An antibody Fv against a winged helix-turn-helix domain

A tyrosine on one of the target's helices sat in the middle of this site, offering a ring to pack against and a hydroxyl to hydrogen-bond with. The target was a winged helix-turn-helix domain-containing protein from an Actinomycetes bacterium, possibly just one domain of it. Every structure and outcome here was computed, and none was tested by experiment.

The target sequence: MDGQSAELTPTEFKLLYTLAQQPGRVATRDELLQKIWGRRETHRDRTVDVFVGRLRDKIDRRASKHTFVQTRYGVGYKLEAVPK

The starting Fv: VH: QVQLPESGPRLVKPSETLSLTCSVSGESISSSSLYYTWIRQHPGKGLEWIGNIFSTGLTDYSPSLKTRLTISIDTSKNQFYLRLNSATAADTAVYYCARDGLEDNPELNTVTVKMVWGQGTTVTVSS VL: DIVMTQSPLSLPVTPGEPASISCRSSQSLTLSSILNLLDWYLQKPGQSPQLLIYLASNRASGVPDRFSGSGSGTYFTLKISRVEAEDVGVYYCMQSRQLPRTFGQGTKVEIK

This is the structural model for those sequences.
């Protein structure tokens, strides 16, 4: 098995892996847009938010005791276990 | 096809600055999907993570080296750099640069991690 | 810092036989049920290290399927189902759960 989750799309995996490289550290929406989609347009660009939502549906929905994809409002997202 | 040769002085005197360059070929640093890292290997010992730099310029440093350490990037030259001030004999090691990246396979609809390493360069800190 | 402890430190093998290396961490490397922030590297004689396994169980690009990784929490295993002569070298585990990233001491695999 290649080890990539059978339920994550390639883009969702890229997002998860990118966040996992710096656990607990906030990645800005601009950073994620640039790293994963290769662009810097940030005004009204909801692409990162949409994919974070998809990732949450697949990761946090399955966890019984914690959520993992956290929002730092006005800044971005991070990977951190927080009790439900 | 991505290559990361390291270069710089092989001998550094104590208290001087250890400076290394990682020259990236086969891809643009500005289009890299993840990050570049420096790792060293002391004589007869294992691997030690030094720090990394993301394509955005954001850095992470080993806490034990942080006060002496600068990692930087020059996208116009397609290079990234290591500077370690106030060198001591404990800094004698083989220094590697590496790139952590993602490889798409559109035929299988998968993504895998592909890491590329330089060949390593030996730096000796001695008077 | 998270301490990574490998066992054994030296592993003589006969080609064609299985091999197993363990890695224990001083703190859990598990962030979620699918994220175990543990990688395995191989450094062949005279070469730079190369990534074998990422996130505990995923083979990196170009790595043969005789290599497999497993584990969670504080205990992880790398297995080689049938050792080949080209598999000799020093194997390292590394954690990326927190900074600084840290490596195990290495396991030297050599043909007996």
């Amino acid at each position: 098995m290649d080890g990539q989750s059978a339920e994550l799309t390639p883009t969702e995996f890229k997002l998860l892996y990118t966040l996992a490289q710096q656990p607990g550290r906030v990645a800005t929406r601009d950073e994620l847009l640039q790293k994963i989609w290769g662009r810097r347009e940030t005004h009204r660009d909801r692409t990162v938010d949409v994919f974070v939502g998809r990732l949450r549906d697949k990761i946090d929905r399955r966890a019984s005791k914690h959520t993992f994809v956290q929002t730092r409002y006005g800044v971005g997202y991070k990977l951190e276990a927080v009790p439900k | 096809q991505v290559q990361l040769p390291e270069s710089g002085p092989r001998l550094v005197k104590p208290s001087e600055t250890l400076s290394l360059t990682c020259s990236v070929s086969g891809e643009s640093i500005s289009s890299s999907s993840l990050y570049y890292t420096w790792i060293r290997q002391h004589p007869g010992k294992g691997l030690e993570w030094i720090g990394n730099i993301f394509s955005t310029g954001l850095t992470d440093y080993s806490p034990s080296l942080k006060t002496r350490l600068t990692i930087s990037i020059d996208t116009s030259k397609n290079q990234f750099y290591l500077r370690l001030n106030s060198a001591t004999a404990a800094d004698t090691a083989v220094y590697y640069c590496a790139r952590d990246g993602l490889e798409d396979n559109p035929e299988l609809n998968t993504v895998t991690v592909k890491m590329v390493w330089g060949q390593g360069t030996t730096v000796t800190v001695s008077s | 810092d998270i301490v990574m402890t490998q066992s054994p430190l030296s592993l003589p093998v006969t080609p064609g036989e299985p091999a197993s290396i363990s890695c224990r961490s001083s703190q859990s490397l598990t962030l979620s049920s699918i994220l175990n922030l543990l990688d395995w590297y191989l450094q062949k004689p005279g070469q730079s290290p190369q990534l074998l396994i990422y996130l505990a169980s995923n083979r990196a690009s170009g790595v043969p399927d005789r290599f497999s990784g497993s584990g969670s929490g504080t205990y992880f295993t790398l297995k080689i189902s049938r050792v080949e002569a080209e598999d000799v070298g020093v194997y390292y585990c590394m954690q990326s759960r927190q900074l600084p990233r840290t490596f195990g001491q290495g396991t030297k695999v050599e043909i007996k």

Numbering ran sequentially along each chain, not by an antibody scheme. HC and LC mark the binder's heavy and light chains, and unmarked residues belong to the target. Our tyrosine, Tyr17, lay near Phe13 and Lys14 under CDR-H3 and CDR-L2. CDR-L1 covered a hydrophobic patch around Leu16, while CDR-H1 and CDR-H2 reached the polar side around Gln21. Each mutant was built on the best design so far, the incumbent, and compared with it.

The first mutant combined HC Leu34 to Tyr, HC Asp60 to Asn, LC Tyr54 to Phe and LC Leu55 to Ile, and it underperformed in silico. HC Tyr34 gave up the leucine's packing on Tyr17 and Thr18. In CDR-H2, a salt bridge to Arg25 became a hydrogen bond, and framework position LC 54 lost Phe13. Only the isoleucine preserved its predecessor's contacts.

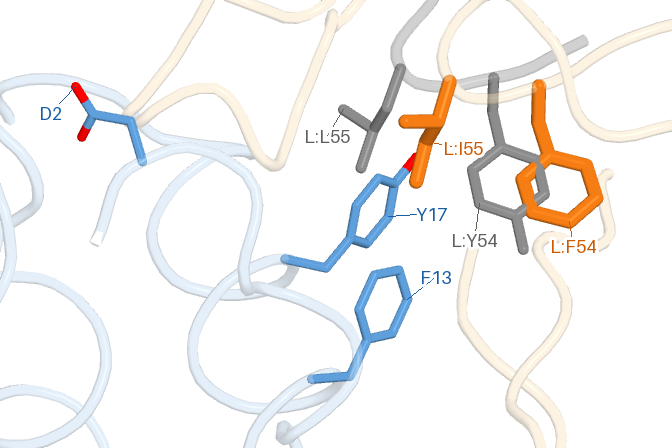
LC Leu55 to Ile and LC Tyr54 to Phe near Asp2, Phe13 and Tyr17, with old side chains gray, new ones orange and target residues blue. Dashes in these pictures mark polar contacts in a single prediction; the text follows the consensus of the predictions, so the two can differ.

Next came HC Tyr35 to Gly, HC Leu58 to Ile, LC Arg59 to Asn and LC Arg101 to Gly, a large predicted loss. The Fv could no longer be placed reliably on the target. HC Tyr35 and LC Arg101, in CDR-L3, had both hydrogen-bonded to Gln21, so stripping their side chains was a plausible cause.

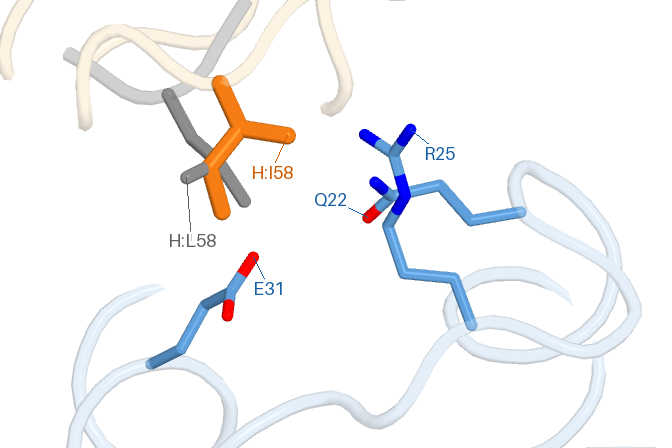
HC Leu58 to Ile, with Gln22, Arg25 and Glu31.

LC Leu55 to Val with LC Arg59 to Phe was computed to be unfavorable. In CDR-L2, the leucine had spanned Phe13 and Tyr17, whereas the shorter valine reached only Tyr17. The arginine's faint contact with Asp2 also disappeared, as a phenyl ring has little to offer a carboxylate.

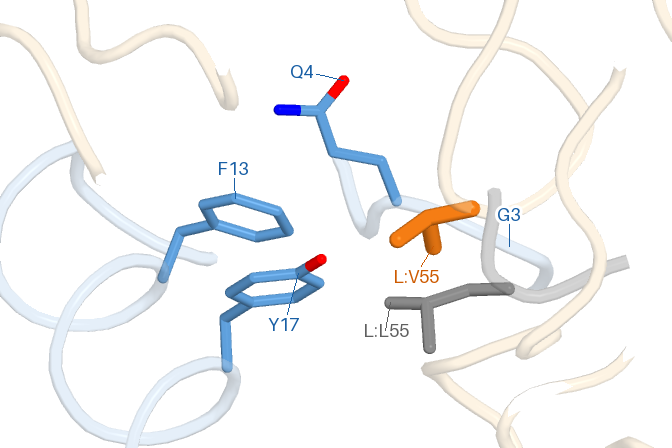
LC Leu55 to Val, with Gly3, Gln4, Phe13 and Tyr17.

A mutant carrying HC Ser30 to Thr, HC Asp60 to Gly, HC Asn109 to Arg and LC Asn58 to Arg also underperformed in silico. The Fv shifted, and glycine could not replace the salt bridge to Arg25. Both arginines merely grazed the target, where the asparagines had packed on Pro10 and Gly3 and, from the LC, hydrogen-bonded to the Gln4 backbone.

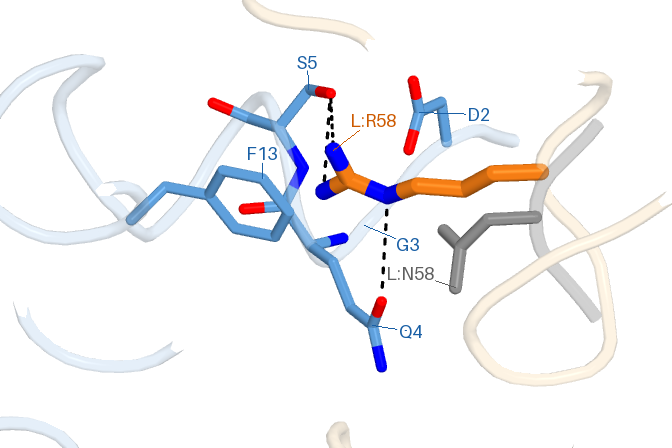
LC Asn58 to Arg, with Asp2, Gly3, Gln4 and Phe13.

Pairing LC Tyr54 to Phe with LC Arg101 to Leu gave a predicted loss. Leucine could not donate the arginine's hydrogen bond to the Gln21 backbone, and LC Phe54 left Phe13. The Fv moved, drawing CDR-H2 toward Gln34 and pulling HC Leu34 off Tyr17 and Thr18.

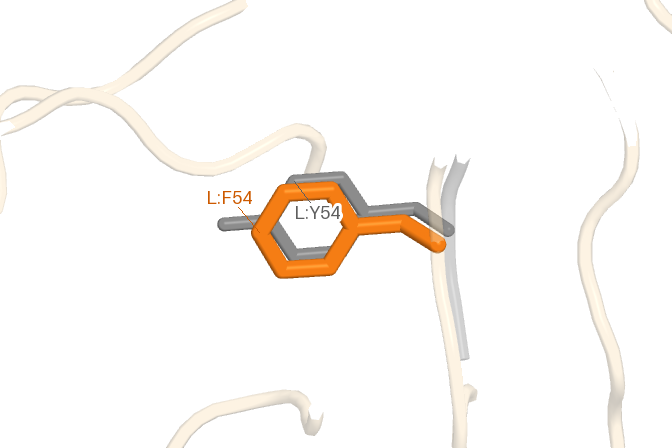
LC Tyr54 to Phe, with the old binder laid onto the new pose and no target residue near enough to draw.

HC Ser32 to Asn with HC Leu58 to Ser outperformed the start in silico and became the incumbent. The contacts did little to explain why. HC 32 made no lasting contact before or after, and HC Ser58 only brushed Gln22, Arg25 and Glu31, though a small hydroxyl may have suited those polar neighbors better than leucine.

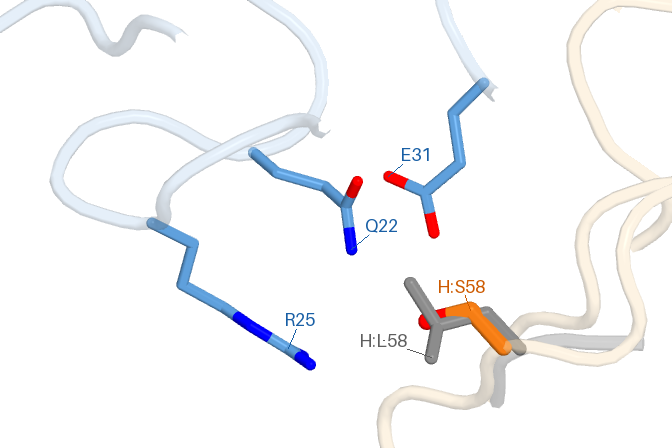
HC Leu58 to Ser, with Gln22, Arg25 and Glu31.

LC Tyr54 to Ala with LC Leu55 to Ile was computed to be about neutral, so the incumbent stayed. Alanine surrendered the packing on Phe13, but isoleucine still covered both Phe13 and Tyr17. Apparently the ring at LC 54 was dispensable in this setting.

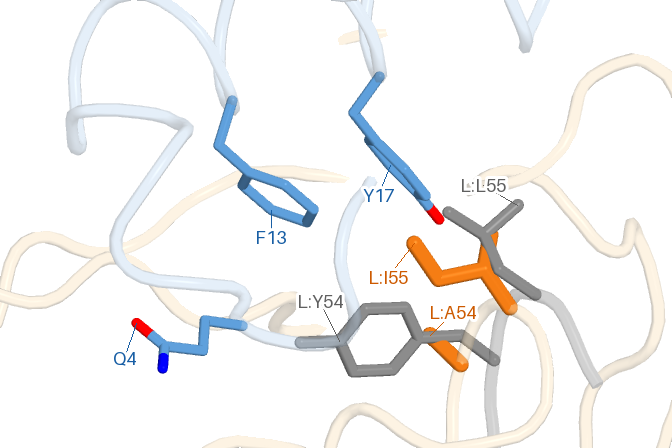
LC Leu55 to Ile and LC Tyr54 to Ala, with Gln4, Phe13 and Tyr17.

Then HC Leu102 to Phe with LC Tyr54 to Trp produced a predicted loss. Both larger side chains kept their partners, Lys14 and Tyr17 for the CDR-H3 position and Phe13 for the tryptophan. However, CDR-H2 lost packing on Gln22 and Glu31, hinting that the extra bulk disturbed the fit farther away.

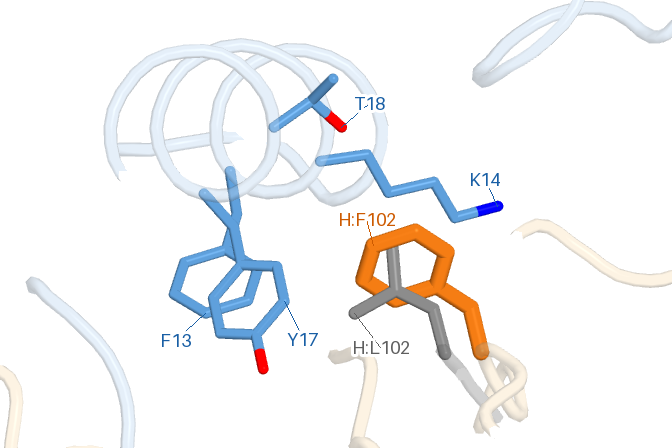
HC Leu102 to Phe, with Phe13, Lys14, Tyr17 and Thr18.

LC Ile34 to Val with LC Leu55 to Arg underperformed badly in silico. The Fv shifted, and the CDR-L1 valine left the isoleucine's seat on Leu16 and Ile59. The arginine held neither Phe13 nor Tyr17, which suggested that a charge fitted poorly against those rings, although either mutation could have driven the move.

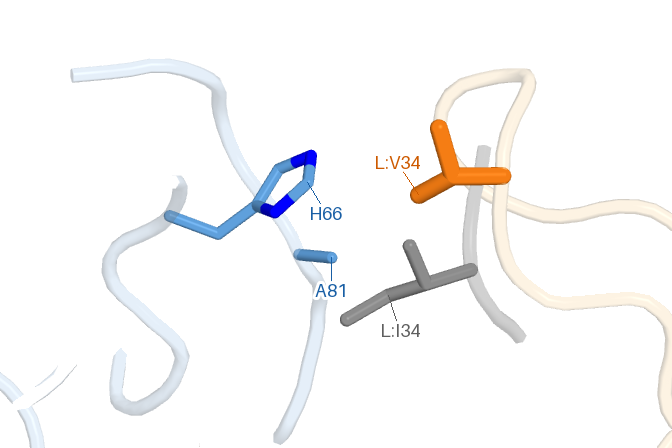
LC Ile34 to Val, with the old binder laid onto the new pose, near His66 and Ala81.

The combination of HC Leu34 to Val and HC Asp104 to Ser was computed to be unfavorable. Valine lost the leucine's packing on Tyr17 and Thr18 and its backbone hydrogen bond to Lys35. In CDR-H3, serine reduced the salt bridge with Lys14 to a hydrogen bond. New bonds from neighboring CDR-H1 residues to Lys35 evidently did not compensate.

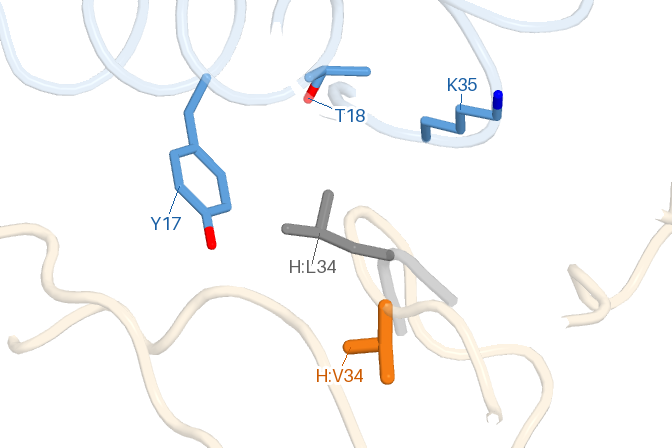
HC Leu34 to Val, with Tyr17, Thr18 and Lys35.

HC Asp100 to Leu with LC Asn58 to Leu brought a predicted gain, and both were carried forward. HC Leu100 packed on Gln21, giving up the aspartate's hydrogen bond and packing with Tyr17. LC Asn58 had by then only skimmed Gly3 and Gln4, whereas leucine packed on Gly3 and Phe13. Covering more of that nonpolar ring may have helped.

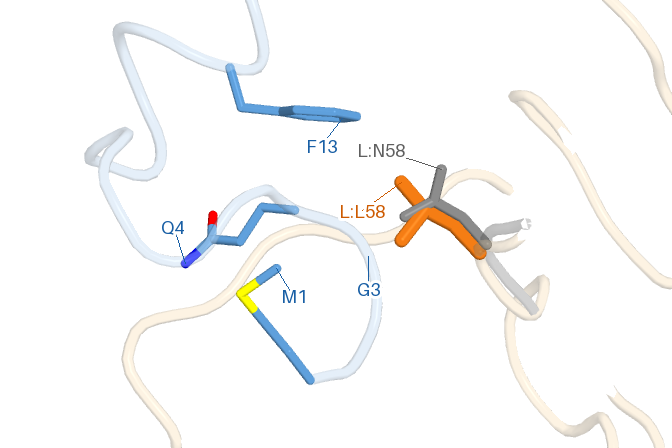
LC Asn58 to Leu, with Met1, Gly3, Gln4 and Phe13.

Against this new incumbent, HC Tyr35 to Asn, HC Thr112 to Ser, HC Val113 to Thr and LC Leu31 to Val together underperformed in silico. Asparagine barely reached Gln21, where the tyrosine had packed, and serine let go of Asp2. HC Thr113 stayed on Tyr17 but brought a hydroxyl to a packing contact. LC Val31 kept Leu79 and added Phe68, so the visible damage lay in the HC.

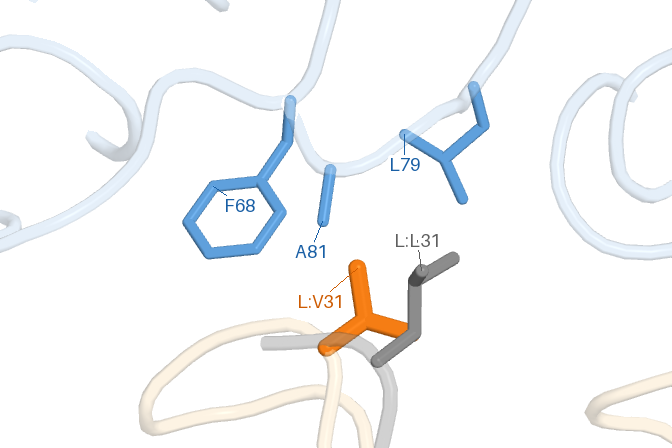
LC Leu31 to Val, with Phe68, Leu79 and Ala81.

HC Thr112 to Ser with LC Ile34 to Met gave no clear predicted change and was not kept. Serine traded Asp2 for Gly3. The longer, flexible methionine retained Ile59 and also reached Glu7 and Leu8, so the patch seemed to have room for it without rewarding it.

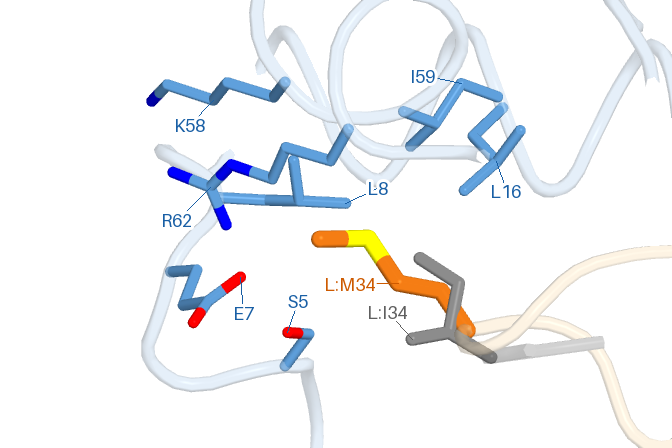
LC Ile34 to Met, with Glu7, Leu8, Leu16 and Ile59.

HC Ser55 to Gly with HC Leu100 to Met likewise matched the incumbent in silico without replacing it. Glycine dropped a marginal contact with Lys35, and methionine exchanged packing on Gln21 for a light touch on Tyr17. Neither old contact appeared essential.

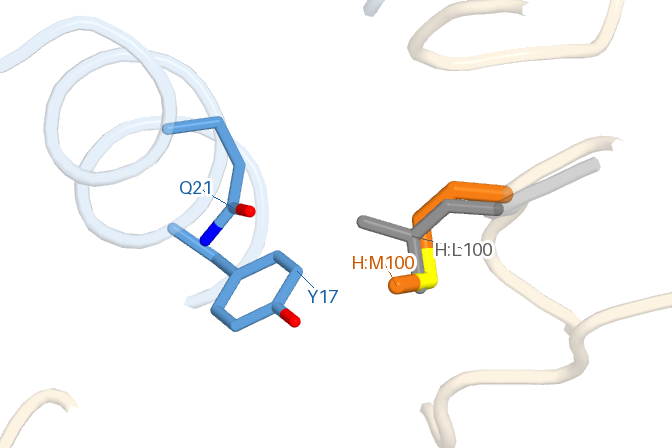
HC Leu100 to Met, with Tyr17 and Gln21.

HC Leu102 to Val, HC Thr110 to His, LC Tyr54 to Phe and LC Leu55 to Val were together computed to be roughly neutral, and were set aside. HC Val102 kept Lys14 but lost Tyr17, and histidine gave up only glancing contacts. LC Phe54 lost the tyrosine's packing on Gly3 and hydrogen bond to its backbone. This time, though, both LC substitutes stayed on Phe13 and Tyr17, perhaps explaining the tolerance.

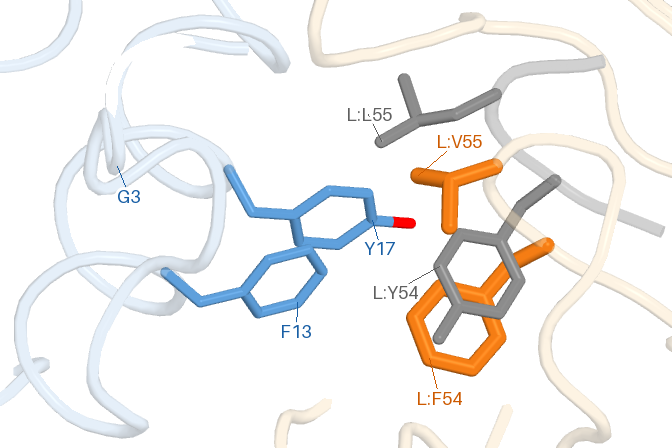
LC Tyr54 to Phe and LC Leu55 to Val, with Gly3, Phe13 and Tyr17.

HC Ser55 to Asp, HC Gly101 to Ser, LC Ser33 to Pro and LC Ile34 to Leu were computed to be favorable, making a new incumbent. Aspartate turned a faint contact with Lys35 into a salt bridge, while HC 101 remained off the target. In CDR-L1, proline gained packing on Phe68, and leucine reached Leu8 and Leu16 as well as Ile59. Charge pairing and fuller hydrophobic cover were both plausible contributors, but could not be separated.

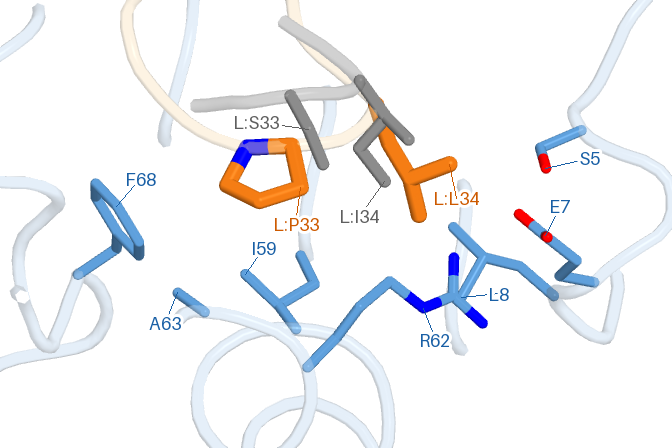
LC Ile34 to Leu and LC Ser33 to Pro, with Leu8, Ile59, Arg62 and Phe68.

With HC Ser33 to Ile, HC Asp104 to Glu, HC Val113 to Ser and LC Tyr54 to Arg came a large predicted loss. Glutamate preserved the Lys14 salt bridge, but HC 33 lost its backbone hydrogen bond to Lys35. HC Ser113 hydrogen-bonded to Tyr17 instead of packing on it. LC Arg54 bonded to Tyr17 and Gln21 but abandoned Gly3 and Phe13, and HC Val111 also left Phe13. The new polar bonds seemed a poor exchange for that packing.

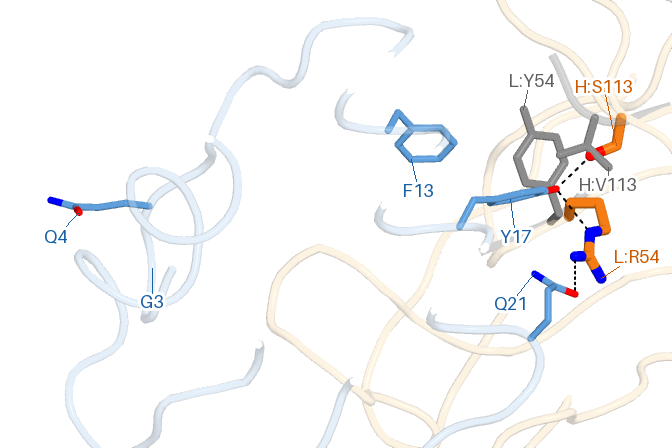
LC Tyr54 to Arg and HC Val113 to Ser, with Gly3, Phe13, Tyr17 and Gln21.

HC Val111 to Ala with LC Arg97 to Asn underperformed in silico. The valine had packed among Gln4, Pro10, Phe13 and Lys14, its backbone hydrogen-bonding to Gln4. Alanine kept only Pro10 and Lys14. Since LC 97 hardly met Pro23 in either form, the smaller CDR-H3 side chain was the likelier cause.

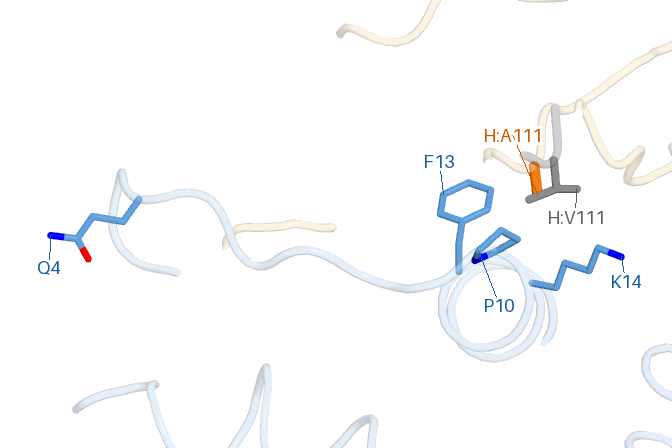
HC Val111 to Ala, with Gln4, Pro10, Phe13 and Lys14.

The surviving incumbent was the overall best, a large predicted gain over the start with a confidently modelled interface. It carried HC Asn32, Asp55, Ser58, Leu100 and Ser101, together with LC Pro33, Leu34 and Leu58.

Its sequence: VH: QVQLPESGPRLVKPSETLSLTCSVSGESISSNSLYYTWIRQHPGKGLEWIGNIFDTGSTDYSPSLKTRLTISIDTSKNQFYLRLNSATAADTAVYYCARLSLEDNPELNTVTVKMVWGQGTTVTVSS VL: DIVMTQSPLSLPVTPGEPASISCRSSQSLTLSPLLNLLDWYLQKPGQSPQLLIYLASLRASGVPDRFSGSGSGTYFTLKISRVEAEDVGVYYCMQSRQLPRTFGQGTKVEIK

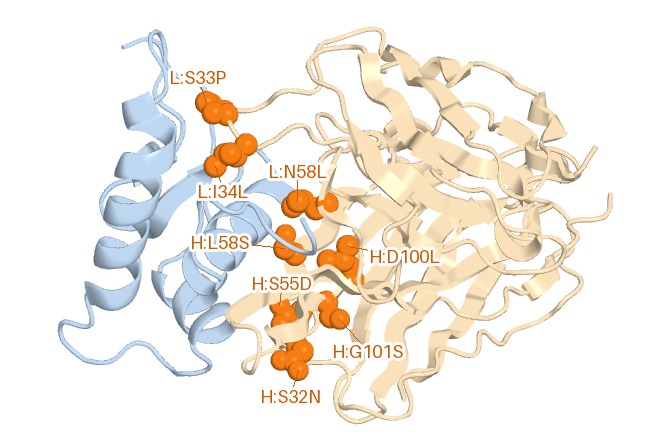
The final complex, with the target pale blue, the binder pale orange and side chains that differ from the start as orange spheres.

So what did this target want? Because mutations always came in groups, each preference was an inference. Above all, the predictions favored medium-sized aliphatic side chains over the helix bearing Phe13 and Tyr17: leucines at HC 34, HC 102, LC 55 and LC 58, and valines at HC 111 and HC 113. Tyrosine served at LC 54, though alanine and phenylalanine were sometimes tolerated. They also favored nonpolar CDR-L1 residues on the hydrophobic patch, notably leucine at LC 34 against Leu8, Leu16 and Ile59, and proline at LC 33 against Phe68.

Around the rim, the predictions favored aspartates at HC 55 and HC 104 for Lys35 and Lys14, with HC Tyr35 and LC Arg101 holding Gln21. HC Ser58 and HC Asp60 suited the polar stretch at Gln22 and Arg25, though the aspartate ended up paired with Gln22. The things to avoid, by these predictions, were arginine or added bulk against the aromatic pair, polar replacements for HC Val113, shorter side chains at HC 34, HC 111 or LC 34, and removal of the anchors on Gln21.